# Designing a nanobody against a Pyrobaculum CBS-domain protein

This site asks a binder to cover a surface crowded with charge. Acidic and basic side chains sit among small nonpolar patches and strand backbone, and burying a polar group is costly unless it finds a partner. The target is a Pyrobaculum signal-transduction protein containing cAMP-binding and CBS domains.

Target sequence: MKVKSLASTPAVTAPPETPIREIAAIMVRRRIGLVVLTRSEELVGVISERDIVRAVAQDIDMAKPAETIATRHVVTIDAEADIKEAVALFRRHNIRHLVVVNKGQIYGVLSIRDLVREKELLAGLEEYATVQADALWIVGD

Starting nanobody: DVQLQESGGGLVQAGGSLRLSCAASGSNTRFQSRGWWRQAPGKEREFVARISNLGFTSLADSVKGRFTISIDSAENTLALQMNRLKPEDTAVYYCFANDQRFYWGQGTQVTVSS

Here is the predicted structure of the unmutated complex.
Amino acid sequence: MKVKSLASTPAVTAPPETPIREIAAIMVRRRIGLVVLTRSEELVGVISERDIVRAVAQDIDMAKPAETIATRHVVTIDAEADIKEAVALFRRHNIRHLVVVNKGQIYGVLSIRDLVREKELLAGLEEYATVQADALWIVGD
Amino acid sequence: DVQLQESGGGLVQAGGSLRLSCAASGSNTRFQSRGWWRQAPGKEREFVARISNLGFTSLADSVKGRFTISIDSAENTLALQMNRLKPEDTAVYYCFANDQRFYWGQGTQVTVSS
């Protein structure tokens, strides 16, 4: 099964100068946990719910640009990759989201939750439970 | 500032073989994945094959069993071995690399005659 079959598309994007508060509002409205920051269609970083929680704990002004708190070590995966590769990346990097790319463009986002909704990976069921358990204990970017 | 350079394209009769290579140069050649796309005249660009830095591979159904993708780790070069070529494999083949940024080569022509 290919990553593109499970990814949420299109990716929800925002300019890096977008206020942190507006990013949080987008997450609530769209019921998503990750927003991709782009400038001229170039990937600049990502903002996760974890990043926002950390910013609140650090007393950062929610009016500041999203780029000031963004995660810049973005893990990507090709839309044509097998889903087993996505599972390996979630575990290796201790993350819960992947930016999906296709034909050199941002295509979408794949989350661990997307994998839980898919049951065709019989060999991945134990990995699924293990990856989800690790994600609950290890707050990834 | 990564530059990708394809080589190995050309004219071959149906049933023949070709091996494409893609060399990467520039400041950072650590890629998360690399692969090949192709574009035939009048058609959209089509996925051919990819390989990840973890060793995972994916091939388009149209080339499975005929094409093999590999990386020479000593020289850090991407290769596509194309066997049992068909006229419908005629296209410009583009090397692709991904590392948060997307890099494309200039393309190399593969022509398969009957």

All structures and outcomes here are model predictions, not experimental results. Numbering runs sequentially along each chain and follows no antibody scheme. Mutations are always in the binder, and each variant is built on and compared with the working design, the best so far.

## p.Arg50Leu and p.Ser58Arg

The p.Arg50Leu, p.Ser58Arg variant is predicted to lose much of its affinity. In CDR2, Arg50 lies against target Asp78, Glu80 and Ala81 and forms a salt bridge with Glu85, while Ser58 hydrogen-bonds to the backbone of target Glu80. The variant has no reliable modelled placement. Leucine cannot supply the salt bridge, and a new arginine at 58 apparently does not compensate.

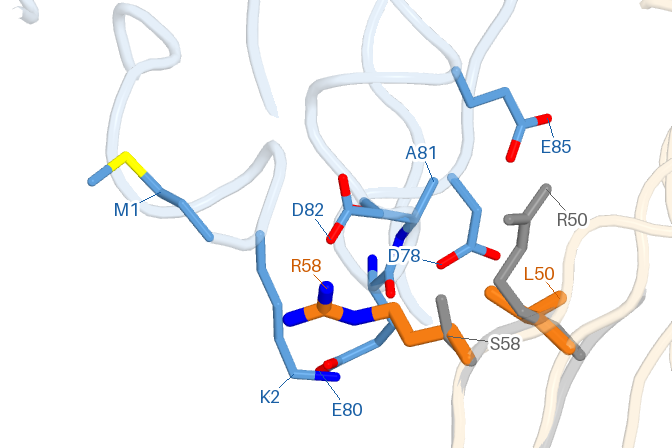
p.Arg50Leu and p.Ser58Arg overlaid on the earlier pose near target Asp78, Glu80 and Glu85, with old side chains gray, new ones orange and target residues blue. Each close-up shows one of several predicted models, with close polar atoms joined by dashes; the description keeps to bonds found in a majority of the models.

## p.Leu54Gln and p.Phe56Lys

Carrying p.Leu54Gln and p.Phe56Lys, the nanobody is predicted to bind far more weakly than the working design. Both CDR2 residues rest on a target helix, Leu54 against Leu89 and Arg92, and Phe56 against Lys84, Glu85 and Ala88. The model cannot settle on a pose for the variant. Polar, flexible replacements probably cover this partly nonpolar face poorly.

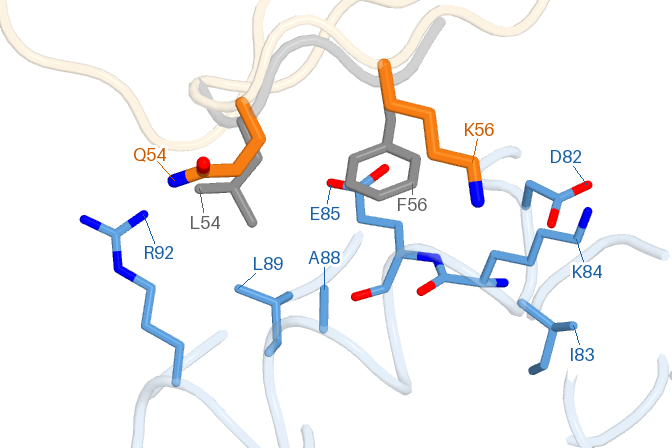
p.Leu54Gln and p.Phe56Lys overlaid on the earlier pose beside target Lys84, Glu85, Ala88, Leu89 and Arg92.

## p.Arg101Lys

Under p.Arg101Lys, the modelled interaction with the target is strongly favoured. Arg101 in CDR3 only grazes target Glu42, whereas Lys101 forms a salt bridge with it. Elsewhere, binder Ser33 gains a hydrogen bond and Arg50 a salt bridge to target Asp78, and binder Gln100 reaches target Leu43. Both side chains are positive, so the gain probably reflects how the more compact amine fits. This variant becomes the working design.

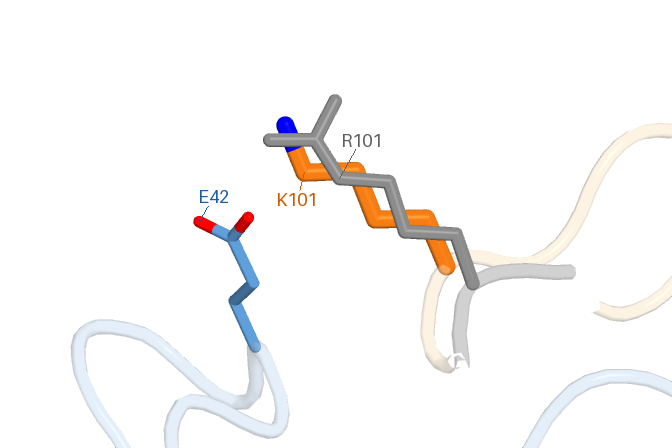
p.Arg101Lys beside target Glu42.

## p.Ser33Tyr and p.Arg50Met

The predicted affinity conferred by p.Ser33Tyr with p.Arg50Met trails that of the working design. In CDR1, Tyr33 replaces serine's hydrogen bond to target Asp78 with bonds to that residue's backbone and to Glu85. Met50 keeps arginine's nonpolar contacts but loses the salt bridges to both acids. The pose shifts, and binder Glu44 loses its salt bridge with target Lys103. Neutral hydrogen bonds may be a poor trade for charge pairing here, so Ser33 and Arg50 stay.

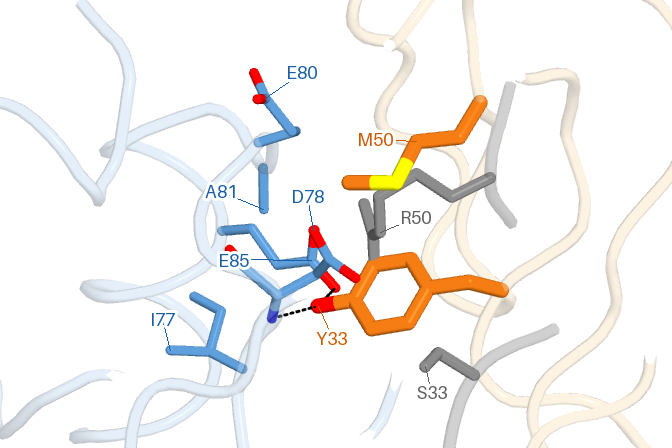
p.Ser33Tyr and p.Arg50Met among target Asp78, Glu80, Ala81 and Glu85.

## p.Phe56Arg and p.Ser58Tyr

As a result of p.Phe56Arg and p.Ser58Tyr, a large amount of predicted affinity is lost. In the working design, Phe56 covers target Glu85 and Ala88, and Ser58 only brushes target Glu80, Ala81 and Asp82. No dependable pose emerges for the variant. Arginine might seem suited to the nearby acids, but it removes an aromatic face while tyrosine adds bulk, and either change could be responsible.

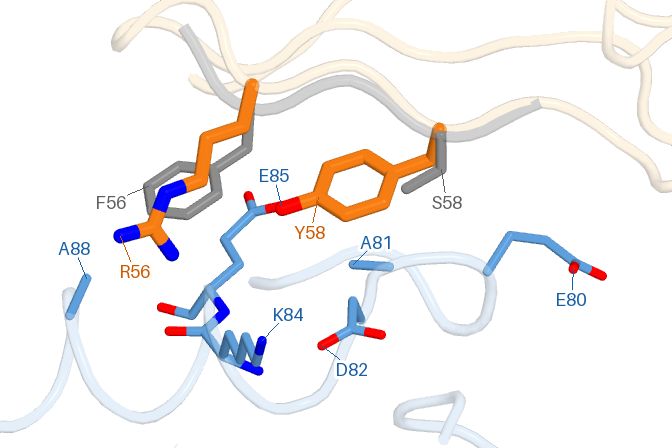
p.Phe56Arg and p.Ser58Tyr overlaid on the earlier pose near target Glu80, Asp82, Glu85 and Ala88.

## p.Ser52Asp and p.Phe102Leu

The p.Ser52Asp, p.Phe102Leu variant is expected to lose affinity heavily. Ser52 in CDR2 hydrogen-bonds to target Glu85, and Phe102 in CDR3 lies across target Val101, Gly104 and Gln105. The variant's placement is uncertain. Aspartate would put a negative charge next to the glutamate and leucine would cover less surface, but their effects cannot be separated.

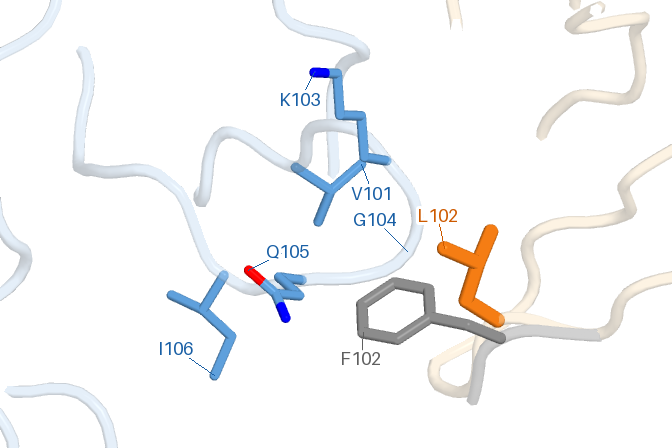
p.Phe102Leu overlaid on the earlier pose near target Val101, Gly104 and Gln105.

## p.Arg50Phe and p.Phe96Thr

With p.Arg50Phe and p.Phe96Thr, the nanobody is computed to be a much weaker binder than the working design. Arg50 pairs with target Asp78 and Glu85, and Phe96 in CDR3 rests on target Gly104. The model finds no convincing complex. Phenylalanine would leave the acids without their counter-charge, and threonine may be too small to reach the glycine.

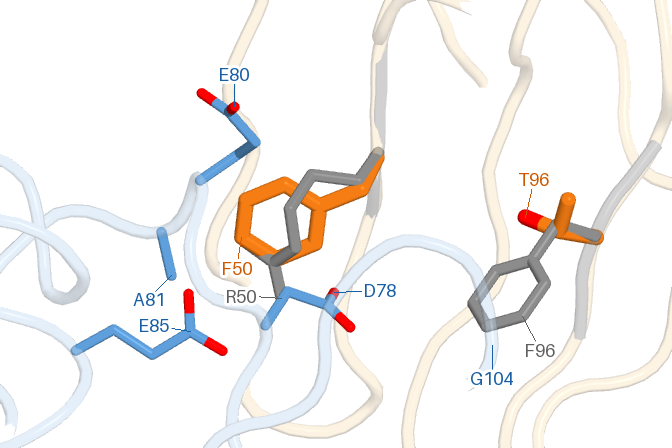
p.Arg50Phe and p.Phe96Thr overlaid on the earlier pose near target Asp78, Glu85 and Gly104.

## p.Ser58Tyr

Under p.Ser58Tyr alone, the predicted interaction is strongly disfavoured. Where serine makes only glancing contact, tyrosine lies against target Ala81 and Asp82 and hydrogen-bonds to the Asp82 backbone and to Glu85. However, the binder loses its contacts from Ser33 to target Asp78, Glu44 to target Lys103, and Phe47 to target Glu80. The ring seems to earn local contacts at the expense of the wider fit, and it may also account for the earlier result with p.Phe56Arg.

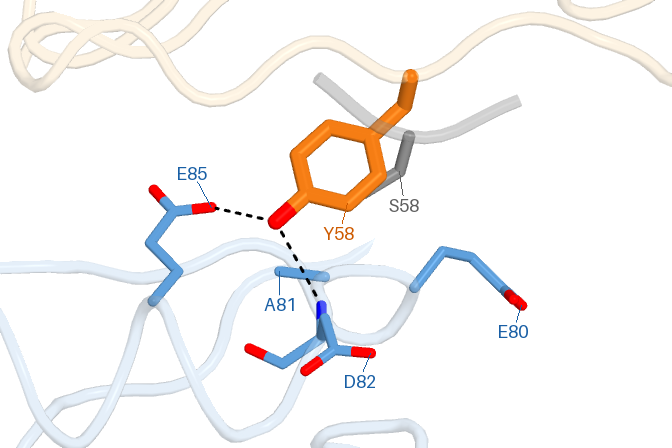
p.Ser58Tyr beside target Glu80, Ala81, Asp82 and Glu85.

## p.Ser52Ala

The modelled affinity conferred by p.Ser52Ala falls far short of that of the working design. The mutation removes only the hydroxyl that hydrogen-bonds to target Glu85, yet the binder no longer has a well-defined pose. Taken with the aspartate variant, this suggests that position 52 needs a hydrogen-bond donor for the glutamate.

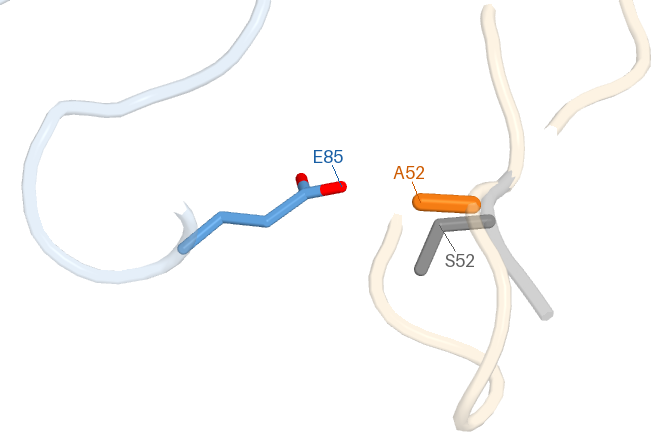
p.Ser52Ala overlaid on the earlier pose beside target Glu85.

## p.Leu54Tyr and p.Ser58Asp

As a result of p.Leu54Tyr and p.Ser58Asp, predicted affinity is gained. Tyr54 keeps leucine's contacts with target Leu89 and Arg92 and adds hydrogen bonds to Arg92 and His93. Asp58 sits against target Ala81, though close to the like charge of Glu85, and binder Phe102 now reaches target Ile106. The contacts point to tyrosine as the likelier contributor, but neither mutation is tested alone. Both enter the working design.

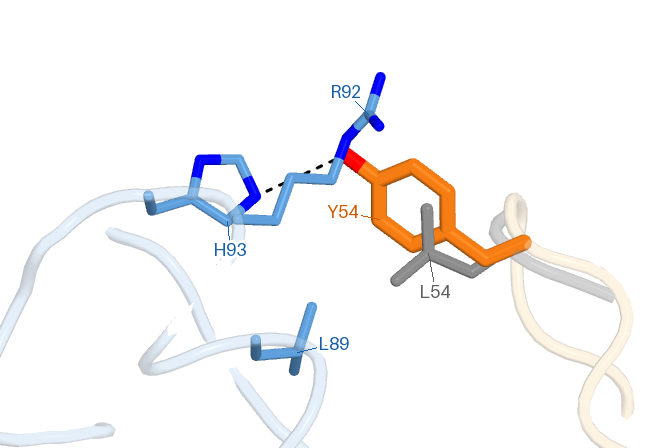
p.Leu54Tyr beside target Leu89, Arg92 and His93.

## p.Asp58Glu and p.Asn98Gly

The p.Asp58Glu, p.Asn98Gly variant suffers a large predicted loss of affinity. Asp58 is already near target Glu85, and Asn98 in CDR3 hydrogen-bonds to target Thr76. The variant cannot be positioned reliably. The longer acid may reach further toward like charges, while glycine removes a bonding side chain and could loosen the loop.

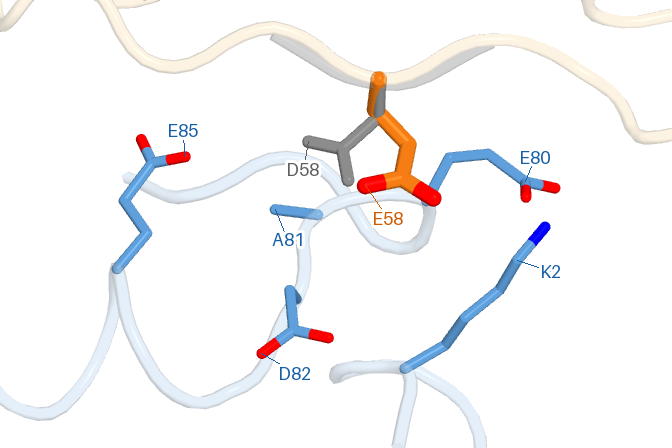
p.Asp58Glu overlaid on the earlier pose near target Glu80, Ala81, Asp82 and Glu85.

## p.Phe56Tyr and p.Phe96Leu

Carrying p.Phe56Tyr and p.Phe96Leu, the nanobody is expected to bind more strongly than the working design. Tyr56 stays against target Glu85 but leaves Ala88, and Leu96 touches target Lys103 as well as Gly104. Binder Asn98 switches its hydrogen bond from target Thr76 to Asp78. New hydrogen bonds join the backbone of binder Arg45 to target Lys103, and binder Gln100 to the backbone of target Leu43. Leucine may let CDR3 settle better, though the credit cannot be divided. Both mutations are carried forward.

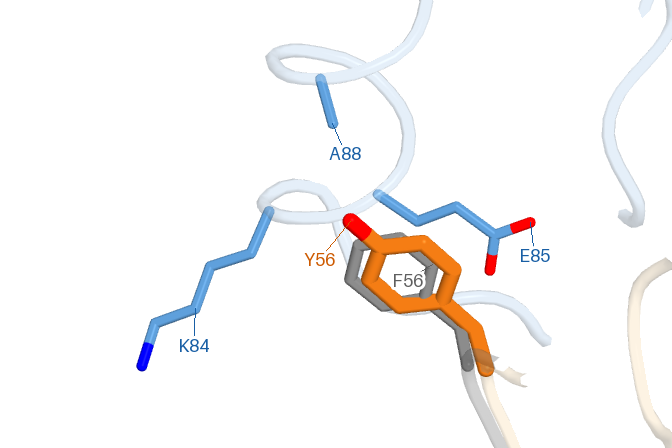
p.Phe56Tyr beside target Lys84, Glu85 and Ala88.

## p.Tyr54Thr and p.Tyr56Leu

Under p.Tyr54Thr and p.Tyr56Leu, the computed interaction is heavily disfavoured. Tyr54 covers target Leu89 and Arg92 and hydrogen-bonds to His93, while Tyr56 leans on target Glu85. Without these rings the model gives no trustworthy pose. The smaller side chains probably cannot span the same stretch of helix.

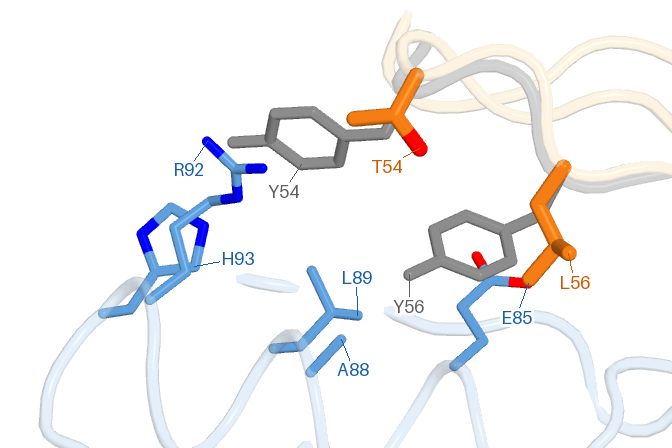
p.Tyr54Thr and p.Tyr56Leu overlaid on the earlier pose along target Glu85, Leu89, Arg92 and His93.

## p.Leu96Trp and p.Phe102Arg

The affinity predicted for p.Leu96Trp with p.Phe102Arg lags far behind that of the working design. Leu96 meets target Lys103 and Gly104, and Phe102 covers target Val101, Gly104, Gln105 and Ile106. The variant's binding mode is unresolved. Tryptophan could crowd this turn, and arginine would bring charge to a largely nonpolar patch.

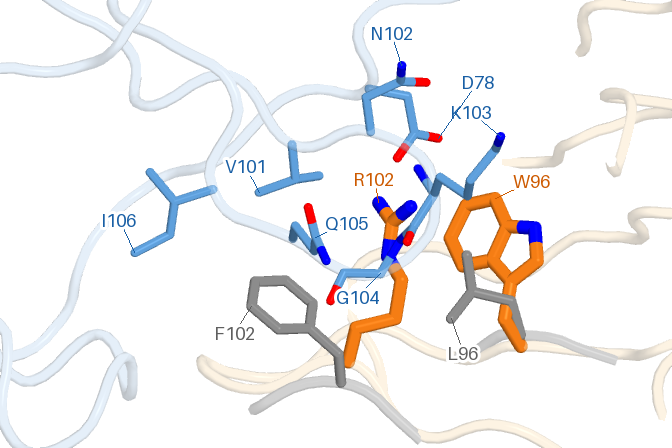
p.Leu96Trp and p.Phe102Arg overlaid on the earlier pose near target Val101, Lys103, Gly104 and Ile106.

## p.Phe102Arg

As a result of p.Phe102Arg alone, much of the modelled affinity is lost. Again no firm pose appears, so this mutation could explain the previous result without tryptophan. The patch around target Val101 and Ile106 seems to suit a flat hydrophobic ring, which would also fit the result of the variant containing Leu102.

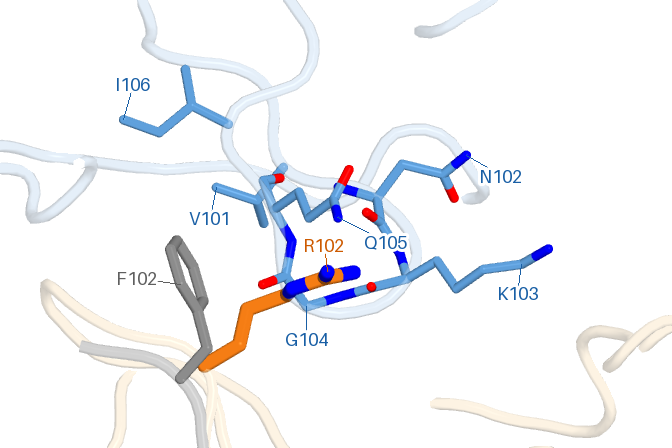
p.Phe102Arg overlaid on the earlier pose near target Val101, Gly104, Gln105 and Ile106.

## p.Gln32Asn and p.Gln100Tyr

The p.Gln32Asn, p.Gln100Tyr variant is computed to lose affinity by a wide margin. Gln32 in CDR1 hydrogen-bonds to the backbone of target Val74 and Thr76 and to the Thr76 side chain. Gln100 in CDR3 bonds to the backbone of target Leu43, Arg72 and Val74. The variant's pose is doubtful. Asparagine may be too short, and tyrosine cannot reproduce an amide's arrangement of donor and acceptor.

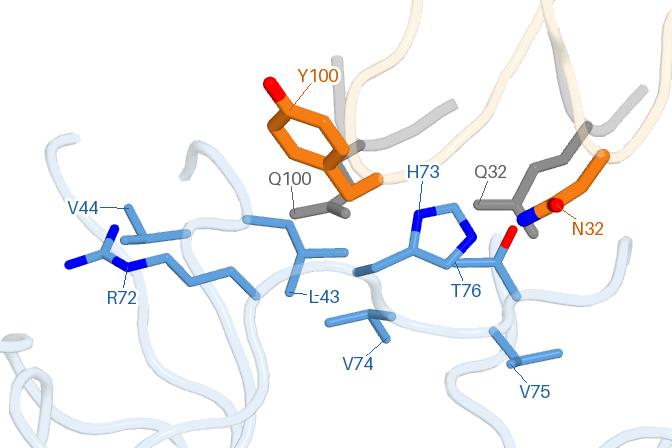
p.Gln32Asn and p.Gln100Tyr near target Leu43, Arg72, Val74 and Thr76.

## p.Arg50Val and p.Asn98Ser

With p.Arg50Val and p.Asn98Ser, the nanobody is predicted to be a far weaker binder than the working design. Arg50 and Asn98 both engage target Asp78, and the arginine also pairs with Glu85. The model offers no credible placement for the variant. Shortening both side chains probably leaves the aspartate poorly partnered.

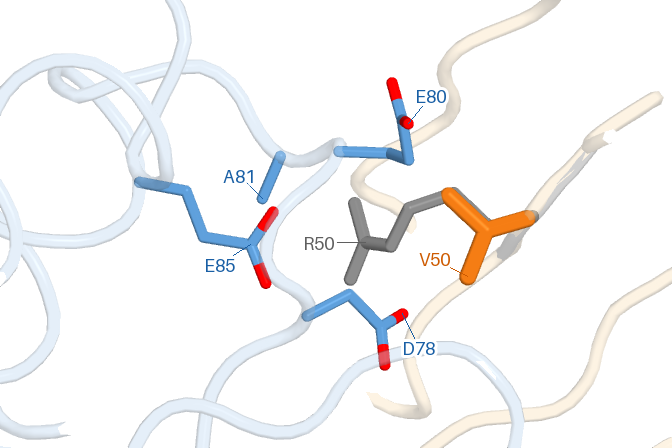
p.Arg50Val overlaid on the earlier pose near target Asp78, Glu80, Ala81 and Glu85.

## p.Arg50Leu and p.Leu96Tyr

Under p.Arg50Leu and p.Leu96Tyr, the predicted interaction is greatly disfavoured. The binder shifts: Leu50 is away from the acidic patch and just skims target His73, while Tyr96 holds no lasting contact with the target. Binder Trp37 loses target Lys103, and binder Asn98 loses its hydrogen bond to target Asp78. The missing positive charge is a plausible cause, although the bulkier residue at 96 may contribute.

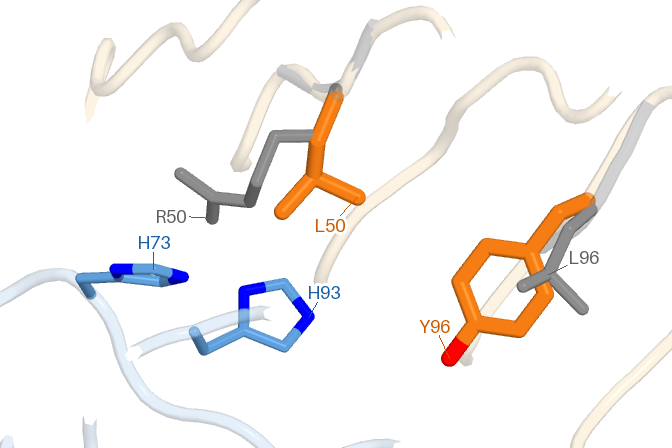
p.Arg50Leu and p.Leu96Tyr near target His73 and His93, with the old binder overlaid on the new pose.

## The final design

The best design overall carries p.Leu54Tyr, p.Phe56Tyr, p.Ser58Asp, p.Phe96Leu and p.Arg101Lys. It is predicted to bind far better than the starting nanobody, and its interface is modelled with confidence.

Final sequence: DVQLQESGGGLVQAGGSLRLSCAASGSNTRFQSRGWWRQAPGKEREFVARISNYGYTDLADSVKGRFTISIDSAENTLALQMNRLKPEDTAVYYCLANDQKFYWGQGTQVTVSS

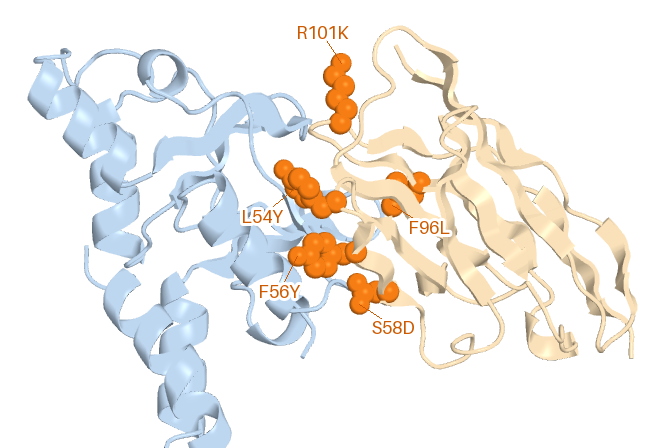
The whole final complex, with the target pale blue, the binder pale orange and side chains that differ from the start as orange spheres.

## What this target wants from a binder

The predictions favour positive charges and hydrogen-bond donors facing the target's acids. Binder Arg50 bridges Asp78 and Glu85, supported by binder Ser33 and Asn98 at the aspartate and Ser52 at the glutamate. Lysine at binder position 101 pairs with target Glu42. Single mutations support Ser52 and Lys101 directly. Every variant lacking Arg50 fares worse, though each also carries a second change.

Around these polar contacts, the predictions favour rings: tyrosines at binder positions 54 and 56 along the target helix from Glu85 to His93, and phenylalanine at 102 over target Val101 and Ile106. Leucine at 96 appears to suit the target's Lys103 and Gly104 turn, alongside framework Trp37 and Trp104. Glutamines at binder positions 32 and 100 provide the reach to bond with target backbone.

The changes to avoid, on these predictions, are neutralising Arg50, removing the Ser52 hydroxyl, putting arginine at 102 and trading the rings at 54 and 56 for smaller or positively charged side chains. Position 58 seems best kept small, since tyrosine there adds contacts of its own yet sharply lowers predicted affinity.